# Nanobody swaps against TonB

The target is the energy transducer TonB from Prevotella histicola, possibly a single domain of it.

Target sequence: MPSYRGGYTTFLHDFSTNFQYSNQIDNNIQTNIVVQYVINKKGRLVGARIFNKEDKDLSCFDKAVLEALEKVQNWTPGEYHHKKVNVIIKQTIQIDMH

Starting nanobody, numbered sequentially along the chain: QVQLVESGGGLVQAGGSLRLSCAASRRTFSKLSMAWFRQAPGKEREFVAKISPTGRTTTYGDSVKGRFTISRDNAEYLVYLQMDSLKPEDTAVYYCAARMIINLGRPLDGFQYWGQGTQVTVSS

Here is the predicted structure of the unmutated complex.
Amino acid sequence: MPSYRGGYTTFLHDFSTNFQYSNQIDNNIQTNIVVQYVINKKGRLVGARIFNKEDKDLSCFDKAVLEALEKVQNWTPGEYHHKKVNVIIKQTIQIDMH
Amino acid sequence: QVQLVESGGGLVQAGGSLRLSCAASRRTFSKLSMAWFRQAPGKEREFVAKISPTGRTTTYGDSVKGRFTISRDNAEYLVYLQMDSLKPEDTAVYYCAARMIINLGRPLDGFQYWGQGTQVTVSS
Repeated sequence: MPSYRGGYTTFLHDFSTNFQYSNQIDNNIQTNIVVQYVINKKGRLVGARIFNKEDKDLSCFDKAVLEALEKVQNWTPGEYHHKKVNVIIKQTIQIDMH
Repeated sequence: QVQLVESGGGLVQAGGSLRLSCAASRRTFSKLSMAWFRQAPGKEREFVAKISPTGRTTTYGDSVKGRFTISRDNAEYLVYLQMDSLKPEDTAVYYCAARMIINLGRPLDGFQYWGQGTQVTVSS
């Protein structure tokens, strides 16, 4: 399985520092976003998208999430039988502006 | 990764005013919900106030509503607690606390980062 270098806390920090969004997110709504992406054999995060959402339906908030996600690249690749493999990850990201 | 440093505590007479400051890490400040908590000797830590990352939303504990005001200066990476009409019951160690706006499915109501605290003493 792929892992982020420095673990969960480092991933949160790196994602948060790259997340850029306007004041409208500050309407104090908890938002749960399900993202899907691939950590490829070289340890690169690629193909990030909002699960079950077409590109034409992406909000400004959705785009900011995807842009931040694509900037966090400190992954190690997953392995299966001692070989590096591409791995699809589906992950809930919770954002709470309170 | 996030460091919080409180200042501005001290001794003040009842009815007086005091302003606490909390300096937070520059790189993450815009992504932090900030709060003040306090703890008096022999009592549980008590929520005082919190403020959203942009400063547009504030929430206060019942015991301080109308007397305390939380604010933030995002350009200087500072959070303030203005304390007016102070009472001896406000005597406590005051803690600055922070929560990242982003997590991966953990509970959203907890604060992960804490300062060392600053003492406020209100004399009668």

All structures and binding effects described here are computed predictions, not measurements.

## 1. Asn103→Gly

Problem: What happens when the binder's CDR3 loop takes Asn103→Gly?

Solution: The candidate ranks better than the starting design and becomes the reference. Asn103 rests against target Gln94, in a strand, and the two share a backbone hydrogen bond that glycine preserves. Binder Leu104 now reaches target Phe15, and binder Gly105 gains a backbone bond with target Thr92. Glycine's flexibility probably lets the loop settle more closely along the strand.

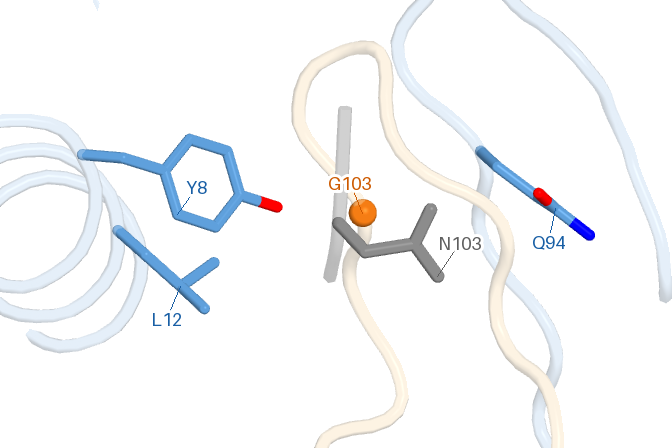
Asn103→Gly near target Tyr8, Leu12 and Gln94, with the old side chain gray, the new one orange and target residues blue. The close-ups each come from a single predicted structure, whose polar contacts are dashed; the description keeps to bonds found in a majority of the models.

## 2. Ile101→Leu

Problem: How does Ile101→Leu, an exchange of isomers in CDR3, compare with the reference?

Solution: It ranks far worse. Ile101 touches target Tyr21, Asp96 and Met97 and pairs its backbone with Asp96, whereas the leucine version cannot be placed reliably on the target. Isoleucine branches next to the backbone and favors an extended chain, so shape may matter here as much as hydrophobicity.

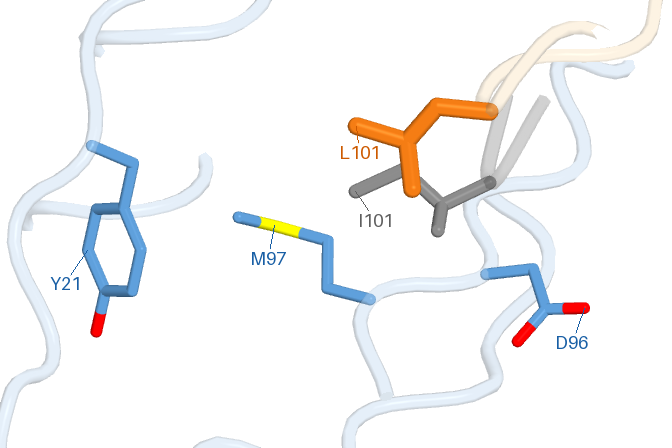
Ile101→Leu with target Tyr21, Asp96 and Met97.

## 3. Arg56→His

Problem: What does Arg56→His do in the binder's CDR2?

Solution: The ranking is essentially unchanged, and the reference stays. Arg56 hydrogen-bonds to the backbone of target Asn23 and lies against Asn27 in the same loop. Histidine keeps the Asn27 contact and moves the hydrogen bond to that residue, apparently an even trade.

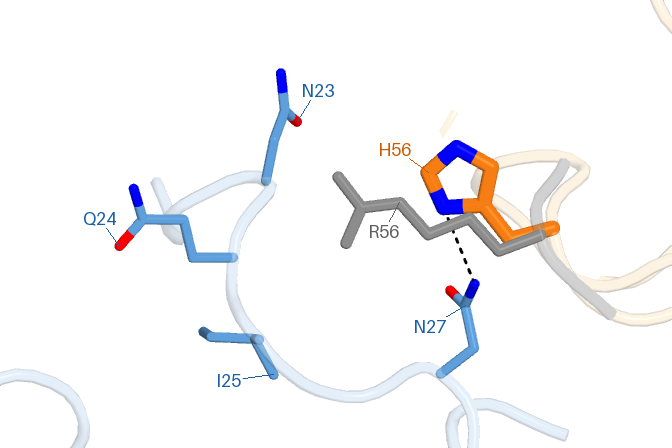
Arg56→His beside target Asn23, Gln24, Ile25 and Asn27.

## 4. Thr28→Leu

Problem: How does the binder fare with Thr28→Leu in CDR1?

Solution: This candidate is a better predicted binder and takes over as the reference, carrying Gly103 with it. Threonine only grazes target His13 and Thr17, while leucine lies against His13, Ser16 and Thr17 on the target's helix. Binder Tyr113 also gains a hydrogen bond to His13. The longer nonpolar side chain likely covers helix surface that threonine leaves exposed.

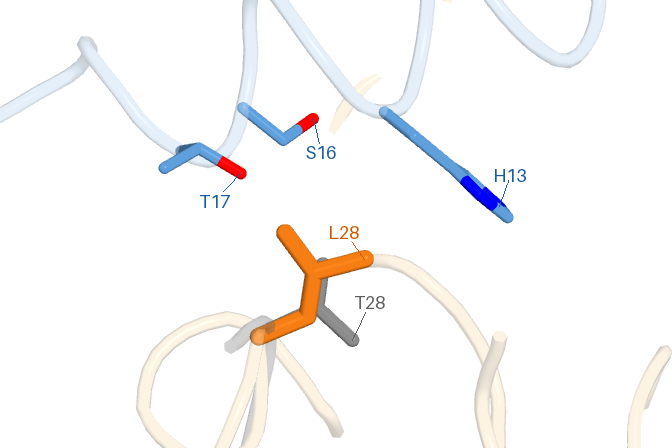
Thr28→Leu at target His13, Ser16 and Thr17.

## 5. Gly105→Val

Problem: What is the effect of adding a branched side chain to CDR3 with Gly105→Val?

Solution: The predicted effect is strongly negative. Gly105 uses its backbone to hydrogen-bond with target Thr92 and Gln94, and with valine no dependable arrangement of the complex emerges. Valine may crowd the target strand or resist a backbone bend that glycine adopts easily.

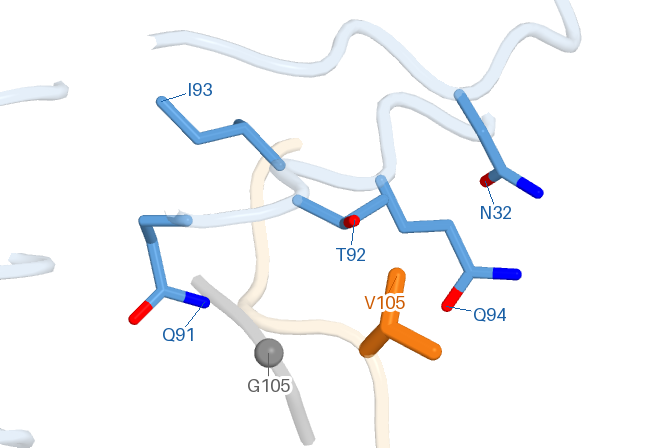
Gly105→Val near target Asn32 and the stretch from Gln91 to Gln94.

## 6. Ile102→Tyr

Problem: Where does the CDR3 swap Ile102→Tyr leave the design?

Solution: The candidate ranks far worse. Ile102 nestles among target Leu12, Phe15, Ser16 and Phe19. Tyrosine keeps these neighbors, reaches target Ile95 and hydrogen-bonds to Ser16, while binder Leu108 picks up target Gln94 and Ile95.

CDR1 loses ground, however. Binder Arg27 gives up its salt bridge to target Asp14, Leu28 leaves target Thr17, and Ser30 loses its backbone bond to target Tyr21. The bulky ring may shift the whole binder, so that added local contacts come at a greater cost elsewhere.

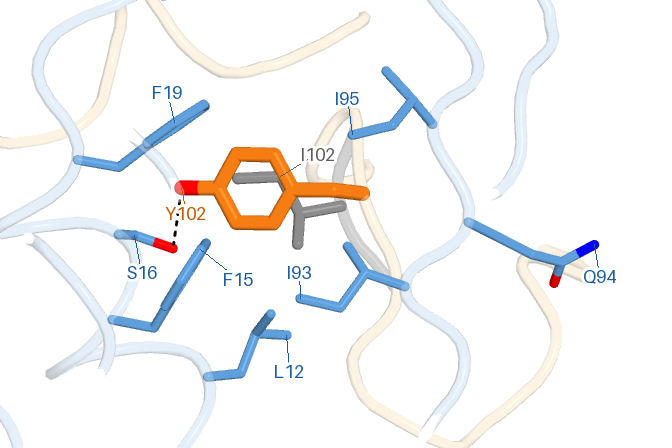
Ile102→Tyr among target Leu12, Phe15, Ser16, Phe19 and Ile93 to Ile95.

## 7. Lys31→Leu

Problem: What follows from trading a charged CDR1 side chain for a nonpolar one, Lys31→Leu?

Solution: The result is a much poorer predicted binder. Lys31 hydrogen-bonds to the backbone of target Ser16 and Phe19 and leans on Ser16 and Tyr21. Leucine retains only a touch on Ser16. Binder Leu108 gains target Ile95, but binder Arg27 loses target Asp14 and Thr17, and Leu28 also leaves Thr17. Lysine's amino group probably anchors CDR1 to free carbonyls at the end of the helix, which leucine cannot do.

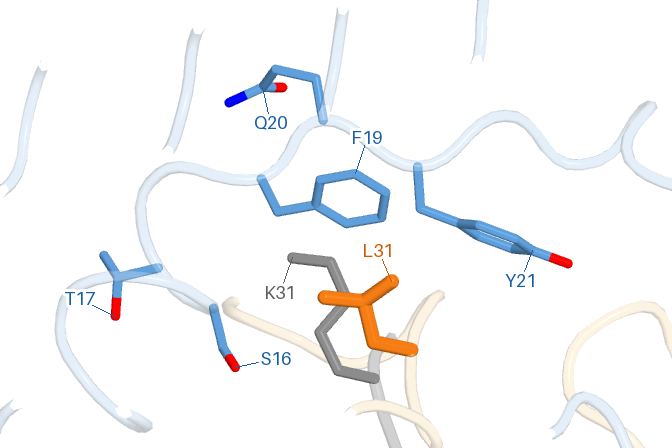
Lys31→Leu with target Ser16, Thr17, Phe19, Gln20 and Tyr21.

## 8. Leu104→Arg

Problem: How does CDR3 respond to the positive charge of Leu104→Arg?

Solution: The swap ranks far worse than the reference. Leu104 sits between the target's helix and strand, against Tyr8, Phe11, Leu12, Phe15 and Ile93, with backbone bonds to Tyr8 and Gln91. The arginine variant has no trustworthy modelled position. Burying a long, charged side chain in such an oily pocket is likely costly.

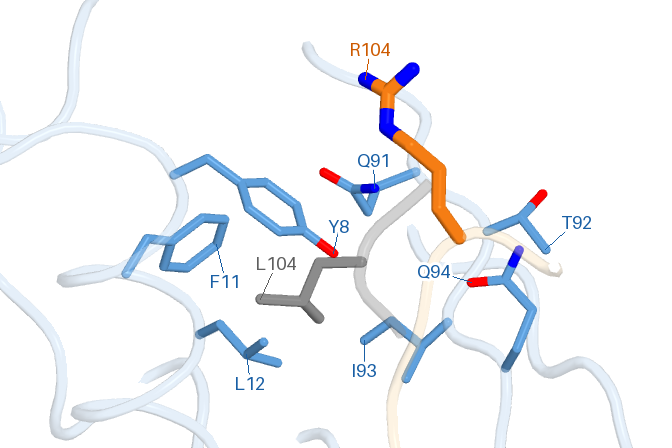
Leu104→Arg, overlaid on the reference's pose, with target Tyr8, Phe11, Leu12 and Gln91 to Gln94.

## 9. Arg106→Gly

Problem: What comes of removing a CDR3 side chain with Arg106→Gly?

Solution: The predicted effect is neutral, so arginine stays. Glycine drops the contact with target Tyr8 but keeps the backbone bond to target Gln94. Binder Gln1 gains target His13, while binder Leu104 loses target Phe15 and Ile93, and Gly105 loses its bond with target Thr92. The arginine side chain seems dispensable, though the contacts do not explain why these losses cost so little.

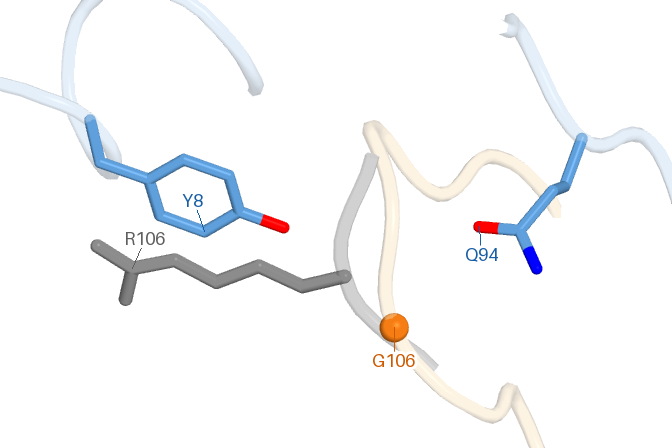
Arg106→Gly near target Tyr8 and Gln94.

## 10. Gly55→Arg

Problem: What does Gly55→Arg change in CDR2?

Solution: The candidate ranks about level with the reference and is not carried forward. Neither residue makes lasting contact with the target, and the only addition is binder Leu108 against target Ile95. A side chain here probably points into solvent, where it has little influence.

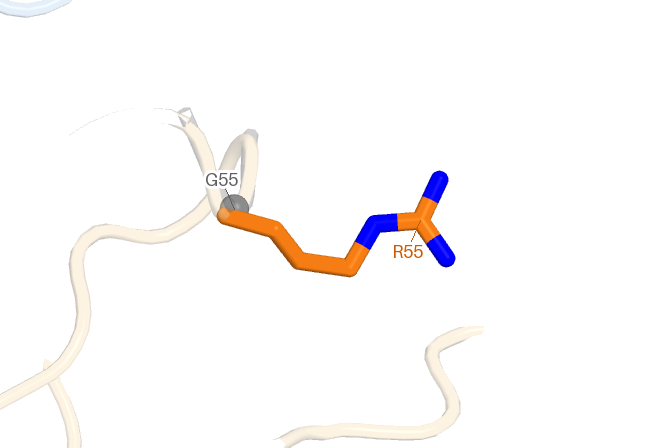
Arg in place of binder Gly55, with no target residue close enough to draw.

## 11. Arg27→His

Problem: How does the CDR1 swap Arg27→His compare?

Solution: It ranks worse. Arg27 forms a salt bridge with Asp14 and a hydrogen bond with Thr17 on the target's helix. Histidine, shorter and mostly uncharged, holds on to neither. Binder Ile102 gains target Ile95, but binder Ser30 loses its bond to target Tyr21, and Lys31 no longer rests on target Ser16 and Tyr21. Arginine's reach and charge appear to steady the rest of CDR1.

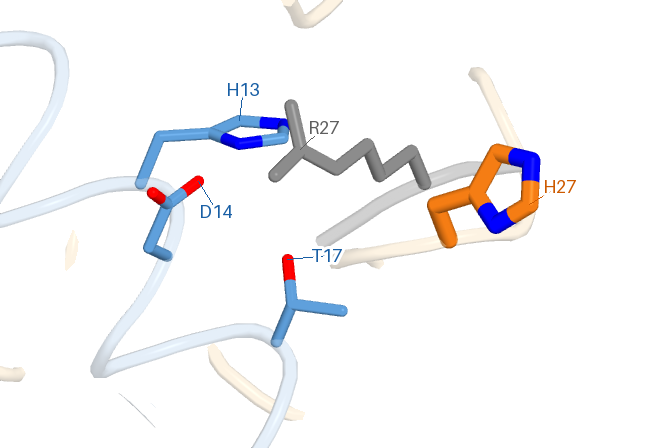
Arg27→His facing target His13, Asp14 and Thr17.

## 12. Leu104→Tyr

Problem: What happens with an aromatic ring in CDR3, through Leu104→Tyr?

Solution: The predicted effect is negative, though less severe than with arginine. Like leucine, tyrosine touches target Tyr8, Phe11 and Ile93 and bonds to Tyr8 through its backbone. It also hydrogen-bonds to target Tyr37 and lies against Tyr37 and Gln91, but loses Leu12, Phe15 and the backbone bond to Gln91. The ring may suit the pocket's nonpolar character while fitting its shape less well.

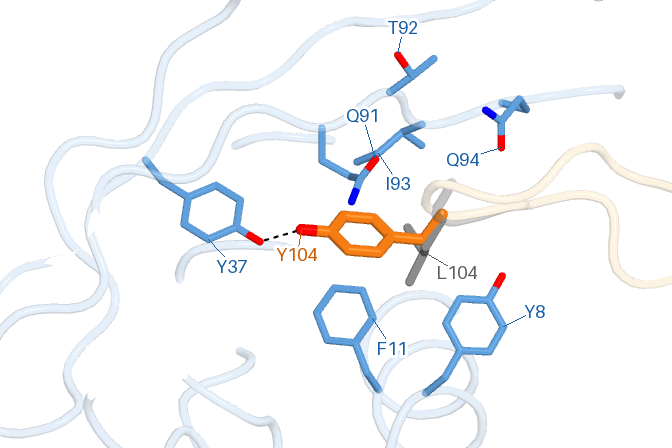
Leu104→Tyr with target Tyr8, Phe11, Tyr37 and Gln91 to Gln94.

## 13. Arg99→Leu

Problem: What is the outcome of Arg99→Leu near the start of CDR3?

Solution: This candidate is a far poorer predicted binder. Arg99 lies against target Asp96, forms a salt bridge with it and hydrogen-bonds to the backbone of target His98. Leucine can supply neither polar interaction, and the binder's placement becomes uncertain. The charge pair probably helps fix CDR3 at the end of the target strand.

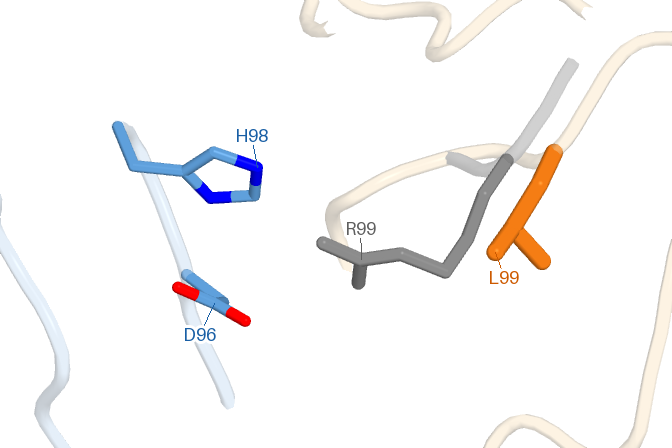
Arg99→Leu beside target Asp96 and His98.

## 14. Ser30→Arg

Problem: How does a longer, charged side chain fare in CDR1 with Ser30→Arg?

Solution: The candidate ranks better and becomes the reference, keeping Leu28 and Gly103. Ser30 offers only a backbone bond to target Tyr21. Arginine preserves it, lays its side chain against Tyr21 and hydrogen-bonds to target Asn23.

Binder Lys31 and Arg56 also gain bonds to the backbone of target Thr17 and Ile25, respectively, and binder Pro53 meets target Met97. Binder Arg99 loses its bond to target His98. Arginine's long stem and polar tip plausibly suit a loop that offers both an aromatic ring and an amide.

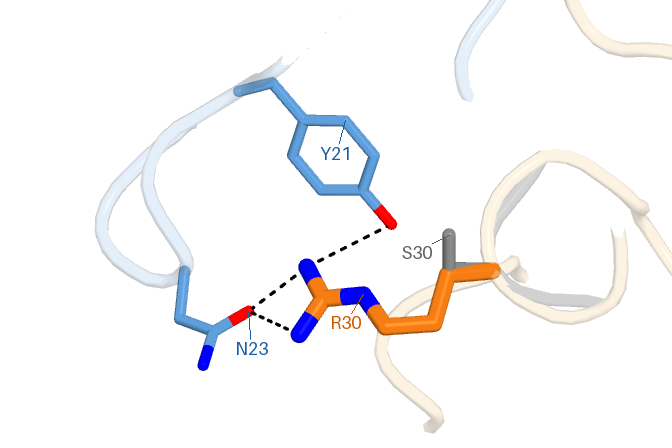
Ser30→Arg with target Tyr21 and Asn23.

## 15. Pro107→Gly

Problem: What does Pro107→Gly do in CDR3?

Solution: The design ranks worse. Both residues merely brush target Gln94, so direct contact does not explain the drop. Binder Lys31 gains target Phe19 but loses its bond to target Thr17, and the side chain of binder Arg30 leaves target Tyr21 and Asn23. Proline may stiffen CDR3 in a shape that keeps the other loops seated.

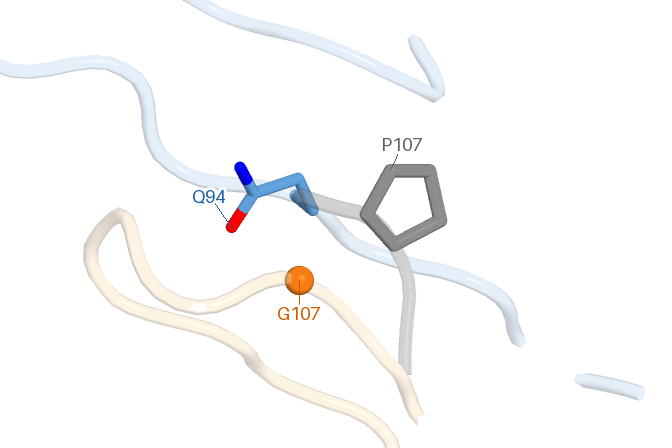
Pro107→Gly next to target Gln94.

## 16. Leu104→Asp

Problem: How does a negative charge in CDR3, from Leu104→Asp, compare with the reference?

Solution: Its predicted effect is strongly negative. Leucine here touches target Tyr8, Phe11, Leu12 and Ile93, whereas aspartate keeps only Tyr8 and loses the backbone bond to it. Binder Ile102 trades target Leu12 for Ile95, and binder Arg27 and Lys31 lose contacts with target His13 and Thr17, respectively. Together with the arginine and tyrosine results, this suggests a pocket that favors a moderately sized nonpolar residue and disfavors either charge.

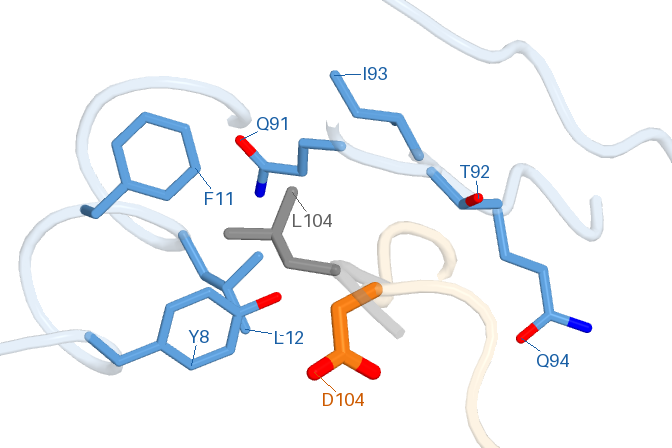
Leu104→Asp among target Tyr8, Phe11, Leu12 and Gln91 to Gln94.

## 17. Leu108→Gly

Problem: What follows when CDR3 is trimmed by Leu108→Gly?

Solution: The candidate is a poorer predicted binder. Leu108 has only a glancing contact with target Asp96, and glycine has no persistent one. The larger change is in CDR1, where binder Arg27 loses its contact with target His13, its salt bridge to Asp14 and its bond to Thr17. Leucine may support the binder's own loop structure, although the contacts do not show how.

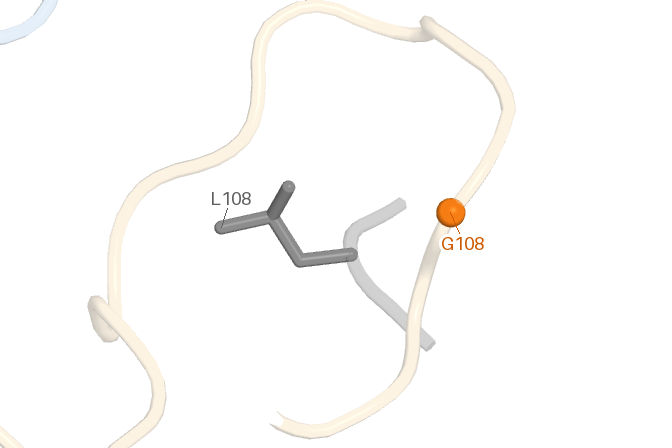
Leu108→Gly, with the earlier binder overlaid on the new pose and no target residue close enough to draw.

## 18. Arg27→Tyr

Problem: How does the binder do with Arg27→Tyr in CDR1?

Solution: It ranks far worse. In the current reference, Arg27 lies against and hydrogen-bonds to target His13 and Thr17, and pairs its charge with Asp14. Tyrosine merely rests on His13. Binder Arg30 loses its side-chain hold on target Tyr21 and Asn23, and Lys31 loses its bond to target Thr17.

New contacts from binder Lys31, Arg99 and Ile101, to target Phe19, His98 and Tyr21 respectively, do not compensate. As with histidine, a ring seems unable to replace a long, positive side chain.

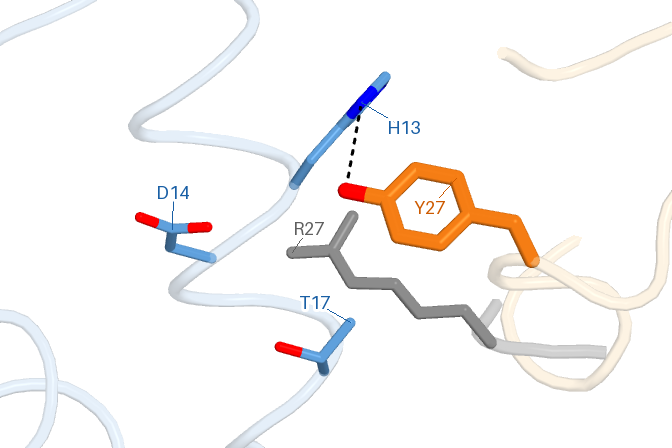
Arg27→Tyr at target His13, Asp14 and Thr17.

## 19. Leu28→Gly

Problem: What is the effect of Leu28→Gly in CDR1?

Solution: The candidate ranks far worse than the reference. Leu28 covers target His13, Ser16 and Thr17, and with glycine the modelled complex is too uncertain to read. Since leucine also outranks threonine, this helix surface appears to reward nonpolar bulk, though glycine may additionally loosen the loop.

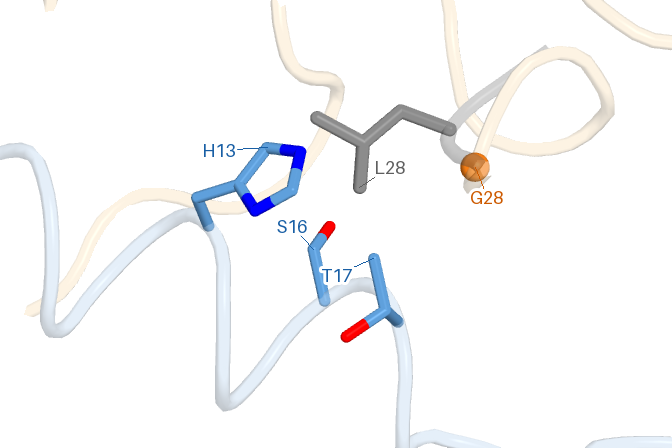
Leu28→Gly with target His13, Ser16 and Thr17.

## The best design

Candidate 14, carrying Thr28→Leu/Ser30→Arg/Asn103→Gly, is the best overall. It ranks far better than the starting nanobody, and its interface is predicted with confidence.

Final sequence: QVQLVESGGGLVQAGGSLRLSCAASRRLFRKLSMAWFRQAPGKEREFVAKISPTGRTTTYGDSVKGRFTISRDNAEYLVYLQMDSLKPEDTAVYYCAARMIIGLGRPLDGFQYWGQGTQVTVSS

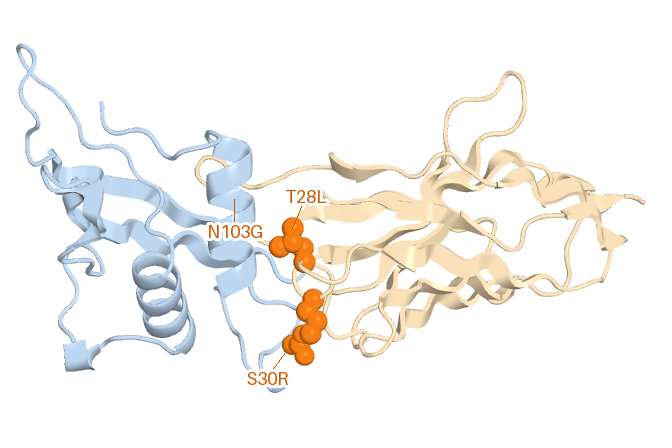
The whole final complex, with the target pale blue, the binder pale orange and the side chains that differ from the start as orange spheres.

## What this target wants from a binder

The predictions favor a CDR3 that runs along the target's strand and presses aliphatic side chains toward its helix. Binder Ile102 fits among target Leu12, Phe15, Ser16 and Phe19, while Leu104 fills the pocket of target Tyr8, Phe11, Leu12 and Ile93. Glycines at binder positions 103 and 105 bond to target Gln94 through the backbone. At target Asp96, the favored partners are the positive Arg99 and the branched Ile101.

In CDR1, the predictions favor Leu28 against the helix, surrounded by long, positive side chains: Arg27 for target Asp14 and Thr17, Arg30 for target Tyr21 and Asn23, and Lys31 for the backbone at the helix end. Binder positions 55, 56 and 106 tolerate the swaps tried, without gain.

The models disfavor charge at binder position 104, tyrosine at 102 or 104, rings at 27, valine at 105, and leucine at 31, 99 or 101. They also disfavor glycine in place of Leu28, Pro107 or Leu108, even though the last two hardly meet the target.